# Nanobody mutations against a PhnB-like protein

The target is a PhnB-like domain-containing protein from Actinomycetes.

Target sequence: MSFLVSCTDQDEVDYYWSRLTDGGQESQCGWCKDRYGLSWQIVPERLFELLTDPEPARAVAATKAMRGMRKIVIADLEEAVGQV

Starting nanobody, numbered sequentially along the chain: QVKLEESGGGLVQAGGSLRLSCAASGRTYSIDAMGWFRQTPGKERELVAAIRVERGRTHYADSVKGRFTISRDNAKSTVYLQMNSLKPEDTAVYYCAALNIRLLEWYWGPGTQVTVSS

Backbone model:
Amino acid sequence: MSFLVSCTDQDEVDYYWSRLTDGGQESQCGWCKDRYGLSWQIVPERLFELLTDPEPARAVAATKAMRGMRKIVIADLEEAVGQV
Amino acid sequence: QVKLEESGGGLVQAGGSLRLSCAASGRTYSIDAMGWFRQTPGKERELVAAIRVERGRTHYADSVKGRFTISRDNAKSTVYLQMNSLKPEDTAVYYCAALNIRLLEWYWGPGTQVTVSS
Repeated sequence: MSFLVSCTDQDEVDYYWSRLTDGGQESQCGWCKDRYGLSWQIVPERLFELLTDPEPARAVAATKAMRGMRKIVIADLEEAVGQV
Repeated sequence: QVKLEESGGGLVQAGGSLRLSCAASGRTYSIDAMGWFRQTPGKERELVAAIRVERGRTHYADSVKGRFTISRDNAKSTVYLQMNSLKPEDTAVYYCAALNIRLLEWYWGPGTQVTVSS
């Protein structure tokens, strides 16, 4: 069983990530497990916008940047997309 | 506030069956998932089974798959755990739990003892 949390900004991402990984485990691409072993994905709404960007190079850059992350950091996504 | 009350625990011989019930009351509209955890002395609570309120998706611990079934009565805010083919290692206090995702809050019942004799 897994839960998806859609966050409006980095503060909300950081809030859920820190609360859920306290006693839990970090994983990749915004995934983590809580202290009970339940899986969560913590994703900002901005990620969905970038992954569906009409410019393919920008969507690919966002995907590649996300795959290198544990907690998703919006600023790092924006930087990767801005370099294309 | 959400209040949970379990029933249906007891003593049963190995290979037997037992059905647990959990009734939720209070602010039940805020519950996103319900489930069952169990705990033996000296260990942390472990997830046994869970069900999503929305669409009724279920999850089971590997140790109980094929033997336990979780179900929910939406009209009564009640969940059930049907436990078949019980083993002595299933002996534990079983806790009903409810989760509010937005608040990251777990609500717990007082627990009901299940004892499986060999």

None of these binders was made or tested, and all structures and binding effects are computed predictions.

## Mutant 1

The binder's Ile101, in CDR3, rests against the target's Phe3 and Trp40. As far as predicted binding goes, Ile101 to Lys is highly detrimental. The mutant cannot be placed reliably on the target, probably because a charge is costly to bury against these aromatic strand residues.

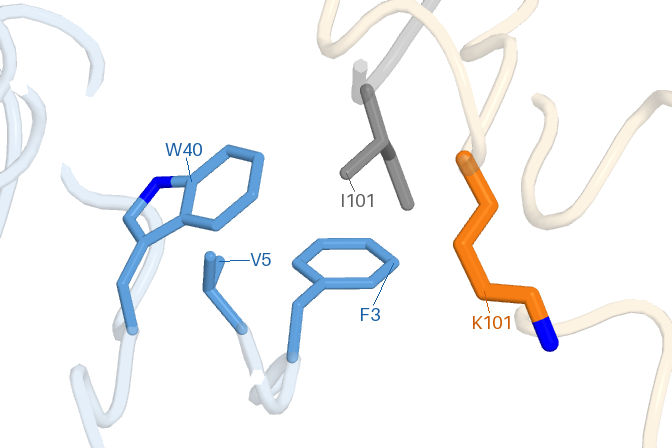
Ile101 to Lys near Phe3, Val5 and Trp40, with the old side chain gray, the new one orange and target residues blue. In every panel, a dashed line is a polar contact in that particular model; the discussion ignores those that don't recur across predictions.

## Mutant 2

Leu99, also in CDR3, shares the target's Phe3 and Trp40. The Leu99 to Tyr mutant is predicted to be much less able to bind. Its position is uncertain, and the larger, rigid ring may not fit where leucine does.

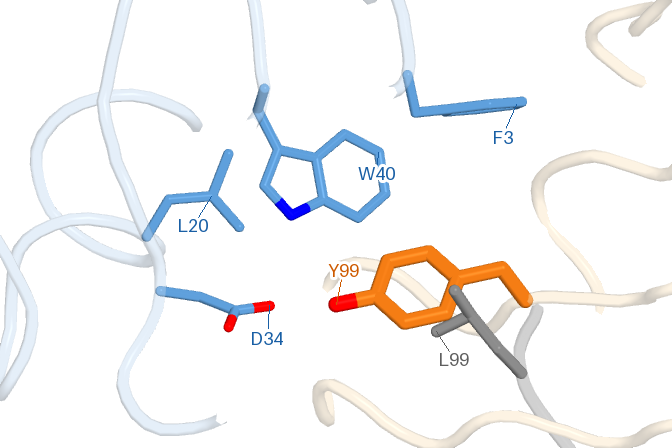
Leu99 to Tyr beside the target's Phe3, Leu20, Asp34 and Trp40.

## Mutant 3

Arg57 in CDR2 grazes the target's Met1, while Arg102 in CDR3 hydrogen-bonds through its backbone to the target's Tyr16. Following Arg57 to Tyr and Arg102 to Leu, predicted affinity falls sharply. No dependable binding mode emerges, and the two effects cannot be separated.

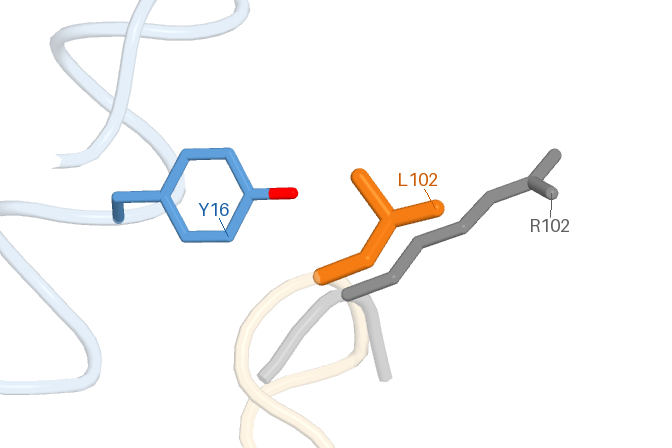
Arg102 to Leu beside the target's Tyr16.

## Mutant 4

Leu104 in CDR3 nestles among the target's helical Tyr16, Arg19 and Leu20 and the strand residue Trp40. For modelled binding, Leu104 to Ser is very damaging. The complex becomes ill-defined, plausibly because small, polar serine leaves a largely hydrophobic pocket unfilled.

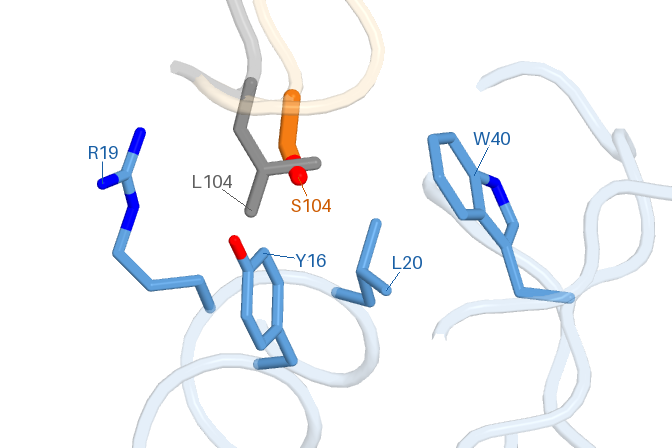
Leu104 to Ser, overlaid on the earlier pose, with the target's Tyr16, Arg19, Leu20 and Trp40.

## Mutant 5

Leu99, against the target's Phe3 and Trp40, now becomes Pro. This mutant is expected to bind far less well and has no trustworthy placement. Proline has less reach and restricts the backbone, so, like tyrosine, it may be the wrong shape here.

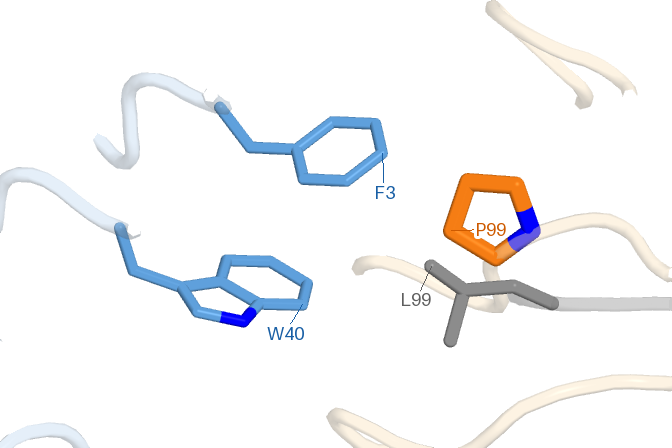
Leu99 to Pro beside the target's Phe3 and Trp40.

## Mutant 6

Arg52 in CDR2 lies against the target's Met1 and Phe3. Following Arg52 to Ser, predicted affinity rises greatly, making this the best design so far.

Serine only brushes Met1. Elsewhere, binder Leu47, His59 and Arg102 gain packing on the target's Tyr36, Leu38 and Tyr16 respectively, while binder Trp108 leaves Tyr36. The benefit may come from the whole interface resettling, since serine itself contributes little contact.

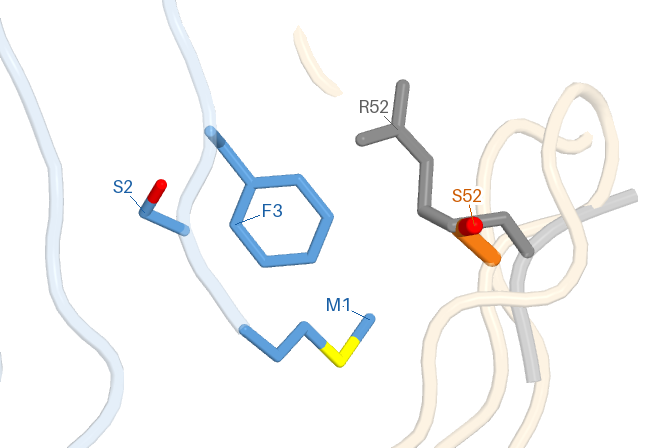
Arg52 to Ser near the target's Met1, Ser2 and Phe3.

## Mutant 7

Ser52, at the edge of the target's Met1, becomes Tyr, and Leu104, in the pocket between the helix and Trp40, becomes Glu. For predicted binding, the pair is strongly detrimental, and Ser52 and Leu104 stay. No clear arrangement is found. Burying a carboxylate is a likely cause, though tyrosine may contribute.

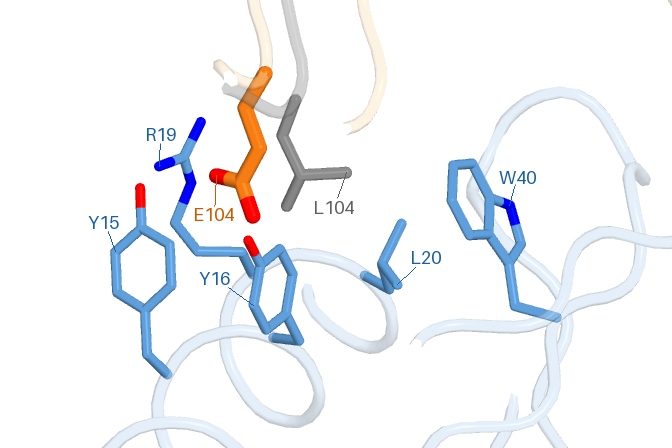
Leu104 to Glu, overlaid on the earlier pose, with the target's Tyr15, Tyr16, Arg19, Leu20 and Trp40.

## Mutant 8

Leu99 and Ile101 together cover the target's Phe3 and Trp40. With Leu99 to Gln and Ile101 to Val, the binder is predicted to be far less able to bind. Its placement is unresolved. One side chain turns polar and the other shrinks, and either could weaken the hydrophobic cover.

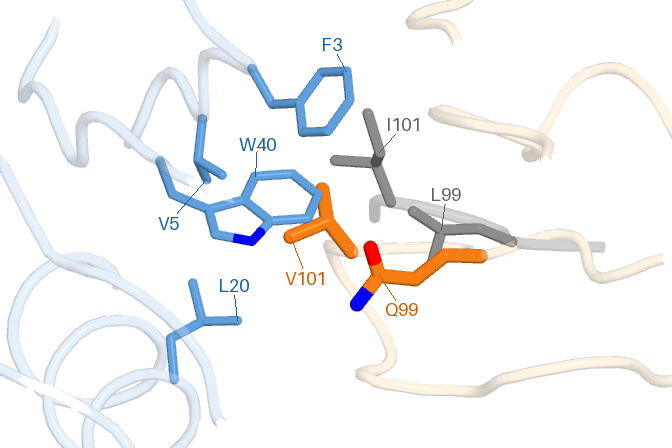
Leu99 to Gln and Ile101 to Val with the target's Phe3, Val5, Leu20 and Trp40.

## Mutant 9

In CDR3, Leu103 has no lasting target contact, and Trp106 leans on the target's Tyr36 and Leu38. Following Leu103 to Pro and Trp106 to Tyr, computed affinity increases. Both join Ser52 in the best design so far.

Tyr106 hydrogen-bonds to the target's Asp34 and packs against it and Tyr36, while Pro103 skims the target's Tyr15 and Tyr16. The binder's Ile101 and Leu104 gain backbone hydrogen bonds to Tyr16 and Tyr15 respectively. Binder Trp108 regains Tyr36, but Leu47 loses Tyr36 and Leu38, and His59 loses Leu38. The hydroxyl may anchor the loop while proline stiffens it, although neither is tested alone.

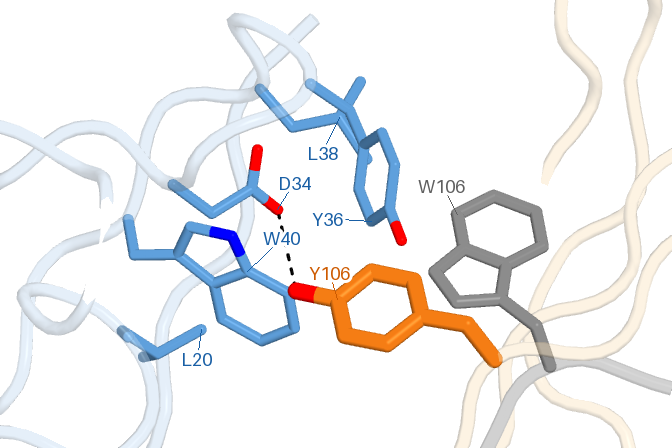
Trp106 to Tyr with the target's Leu20, Asp34, Tyr36, Leu38 and Trp40.

## Mutant 10

Ala33 in CDR1 touches the target's Phe3. As far as predicted binding goes, Ala33 to Tyr is roughly neutral, so alanine stays. The ring reaches the target's Met1 as well as Phe3, and binder Leu47 and Ile101 add packing, but Tyr106 stops packing on the target's Asp34. These gains and losses may cancel.

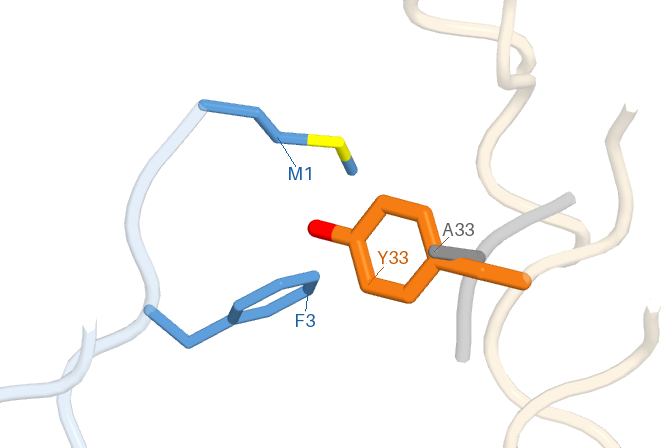
Ala33 to Tyr beside the target's Met1 and Phe3.

## Mutant 11

Leu104 now packs on the target's Tyr16, Leu20 and Trp40, with backbone hydrogen bonds to Tyr15 and Arg19. Tyr106 engages the target's Asp34 and Tyr36. Changing both to Phe is expected to leave the binder much less able to bind.

Phe104 touches all the same residues but loses the hydrogen bonds. Phe106, lacking a hydroxyl, keeps only Tyr36. Extra hydrophobic surface apparently does not replace the polar anchors.

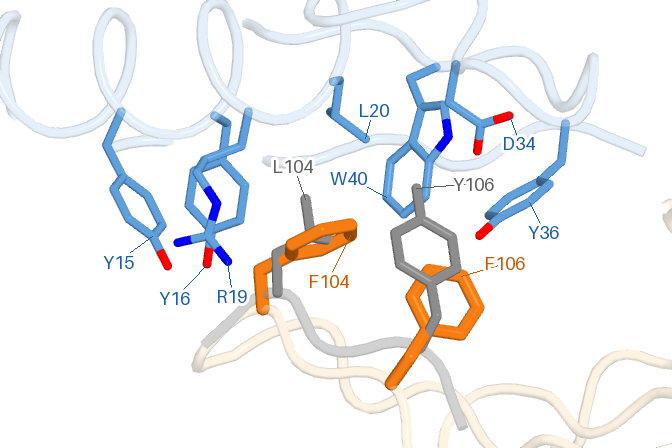
Leu104 to Phe and Tyr106 to Phe with the target's Tyr15, Tyr16, Arg19, Leu20, Asp34, Tyr36 and Trp40.

## Mutant 12

Arg102 now forms a salt bridge with the target's Glu12 and a hydrogen bond to its Ser6 backbone, while Leu104 fills the pocket by the helix. Following Arg102 to Pro and Leu104 to Arg, predicted affinity drops steeply.

Pro102 merely rests on the target's Tyr16, and Arg104 retains only the backbone bond to the target's Arg19. Binder Ile101 also loses its bond to Tyr16. Some new packing nearby seems poor compensation for the lost charge pair and pocket contacts.

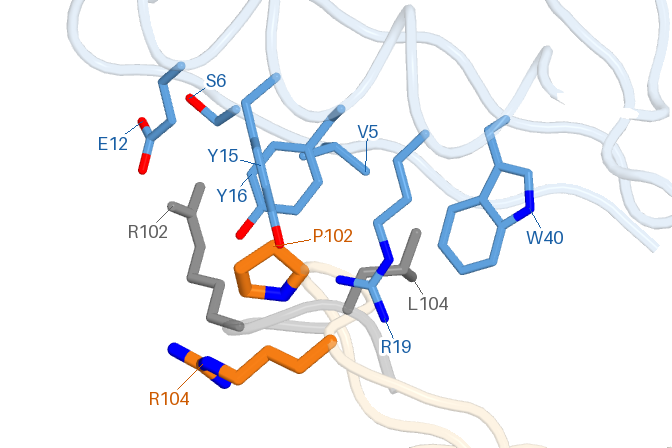
Arg102 to Pro and Leu104 to Arg with the target's Val5, Ser6, Glu12, Tyr15, Tyr16, Arg19 and Trp40.

## Mutant 13

Ala33, next to the target's Phe3, becomes Val. For modelled binding, this is detrimental. Valine still touches Phe3, but binder Ala50, Leu99 and Leu104 lose the target's Met1, Phe3 and Trp40 respectively, as framework Arg45 and Leu47 engage the target around Tyr36. Since tyrosine is tolerated, the trouble may be valine's branching close to the backbone rather than its size.

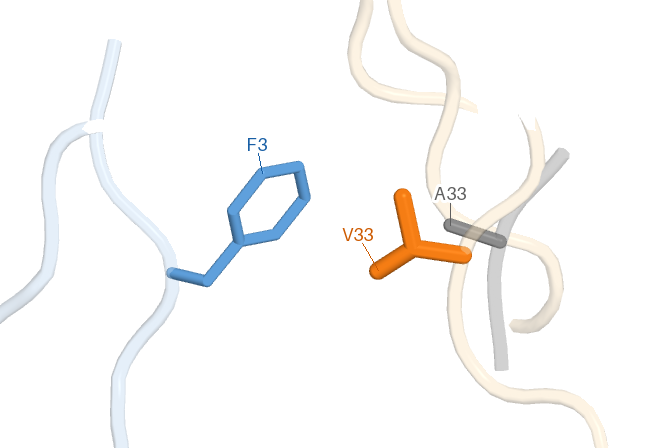
Ala33 to Val beside the target's Phe3.

## Mutant 14

His59 in CDR2 contacts the target's Met1, and Tyr106 bonds to the target's Asp34. With His59 to Val and Tyr106 to Trp, the binder is predicted to bind less well. Val59 keeps Met1, though binder Ala50 loses it, and Trp106 returns to the target's Tyr36 and Leu38. Losing Asp34 is a plausible cause, but valine may share responsibility.

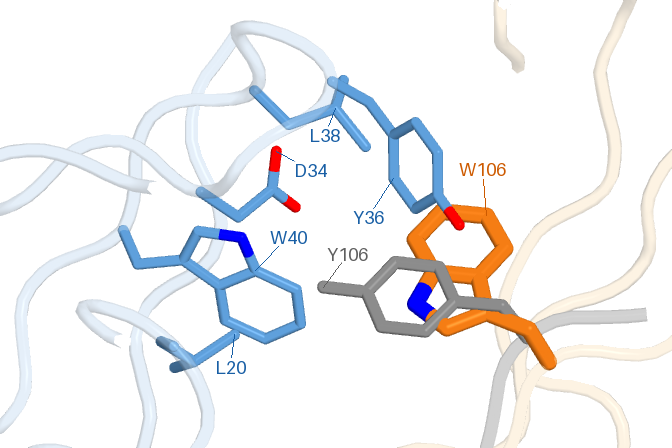
Tyr106 to Trp with the target's Leu20, Asp34, Tyr36, Leu38 and Trp40.

## Mutant 15

Arg102 pairs with the target's Glu12, and Tyr106 with its Asp34. Following Arg102 to Asn and Tyr106 to Lys, expected affinity decreases greatly. The mutant finds no convincing position. Asparagine cannot form the salt bridge, and lysine, although it could pair with Asp34, offers no ring to the target's Tyr36.

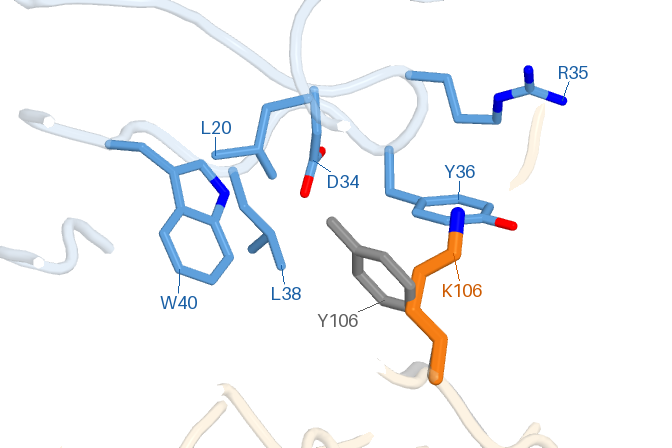
Tyr106 to Lys, overlaid on the earlier pose, with the target's Leu20, Asp34, Arg35, Tyr36, Leu38 and Trp40.

## Mutant 16

Arg55 in CDR2 makes no consistent contact with the target. For predicted binding, Arg55 to Thr is essentially neutral, and arginine stays. Threonine also remains clear of the target, which probably explains the indifference.

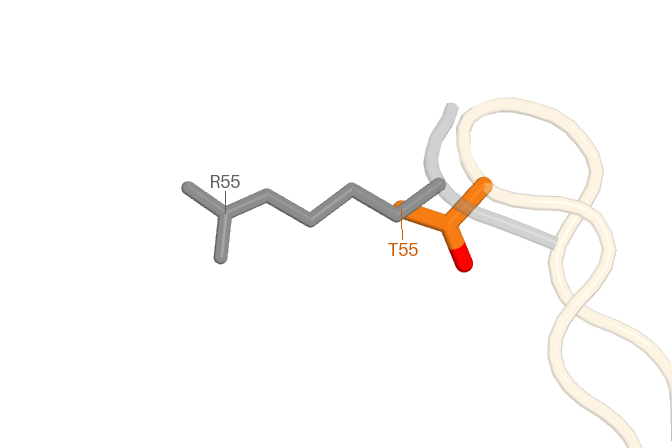
Arg55 to Thr, with no target residue close enough to draw.

## Mutant 17

Leu104, spanning the target's helix and Trp40, becomes Val, and Tyr106, bonded to the target's Asp34, becomes Phe. This mutant is predicted to be much less able to bind.

Val104 keeps the target's Tyr16, Leu20 and the backbone bond to Arg19, but loses Trp40 and the bond to Tyr15. Phe106 sits on Tyr36 and Leu38 without Asp34. Valine's shorter reach, the missing hydroxyl or both may be responsible.

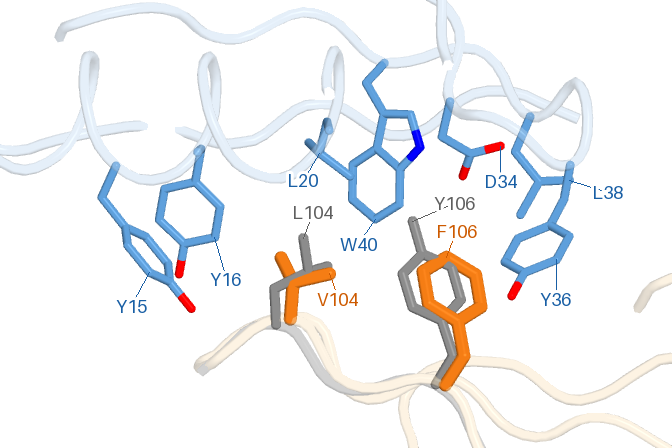
Leu104 to Val and Tyr106 to Phe with the target's Tyr15, Tyr16, Leu20, Asp34, Tyr36, Leu38 and Trp40.

## Mutant 18

Ile101 and Leu104 both touch the target's Trp40 and hydrogen-bond through their backbones to its helix. Following Ile101 to Leu and Leu104 to Gln, computed affinity falls markedly. The binding geometry becomes uncertain. A polar amide in the pocket is the likelier problem, though the altered branching at 101 could matter too.

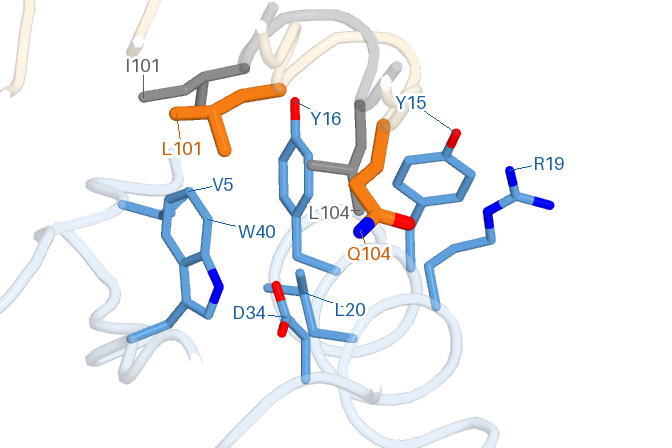
Ile101 to Leu and Leu104 to Gln with the target's Val5, Tyr15, Tyr16, Arg19, Leu20, Asp34 and Trp40.

## Mutant 19

Ser52 only grazes the target's Met1, and Asn100 in CDR3 has no persistent target contact. As far as predicted binding goes, Ser52 to Arg with Asn100 to Thr is beneficial, and both are kept.

Arg52 again lies on the target's Met1 and Phe3, and now also hydrogen-bonds to its Ser2 backbone. Thr100 makes no steady contact. Removing this arginine was favorable earlier, so its value may depend on the remodelled CDR3, or threonine may help indirectly.

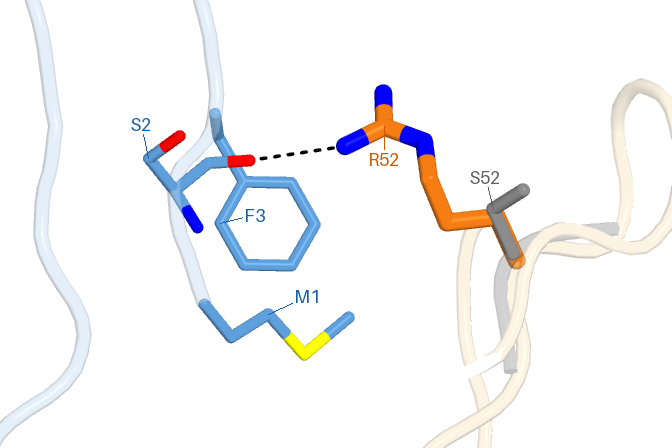
Ser52 to Arg with the target's Met1, Ser2 and Phe3.

## The resulting design

Mutant 19 is the best overall, with a confidently modelled interface and far better predicted binding than the start. It carries Asn100 to Thr, Leu103 to Pro and Trp106 to Tyr, with Arg52 restored.

Final sequence: QVKLEESGGGLVQAGGSLRLSCAASGRTYSIDAMGWFRQTPGKERELVAAIRVERGRTHYADSVKGRFTISRDNAKSTVYLQMNSLKPEDTAVYYCAALTIRPLEYYWGPGTQVTVSS

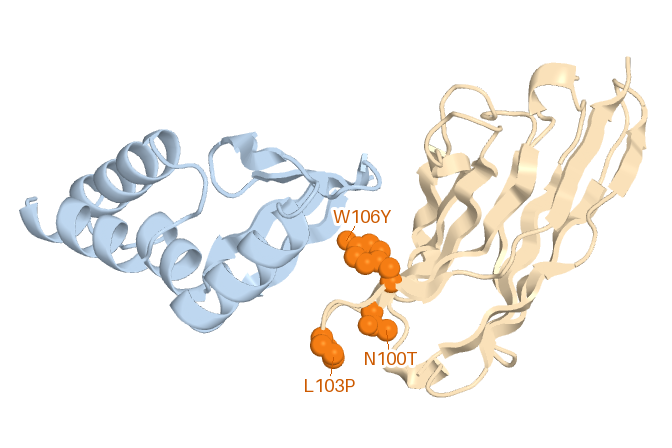
The final complex, with the target pale blue, the binder pale orange and side chains that differ from the start as orange spheres.

## What this target wants from a binder

The predictions favor an interface carried mainly by CDR3. Aliphatic Leu99 and Ile101 cover the target's aromatic patch around Phe3 and Trp40, and Leu104 fits among its Tyr16, Leu20 and Trp40. Every mutant altering these positions fares much worse, although many carry a second mutation.

Around this core, the models favor specific polar partners: Arg102 for the target's Glu12 and Ser6 backbone, and Tyr106, with a hydroxyl for Asp34 and a ring for Tyr36. Backbone bonds from binder positions 101 and 104 to the helix complete the grip, perhaps helped by Pro103.

At the periphery, binder Ala50, Arg52 and His59 meet the target's N-terminus, and Phe37 and Trp108 flank its Tyr36. The preference at 52 appears to depend on context, while 33 tolerates tyrosine and 55 threonine. The predictions argue against charged, polar or differently shaped side chains in the hydrophobic core, against valine at 33, and against giving up the links to the target's Glu12 and Asp34.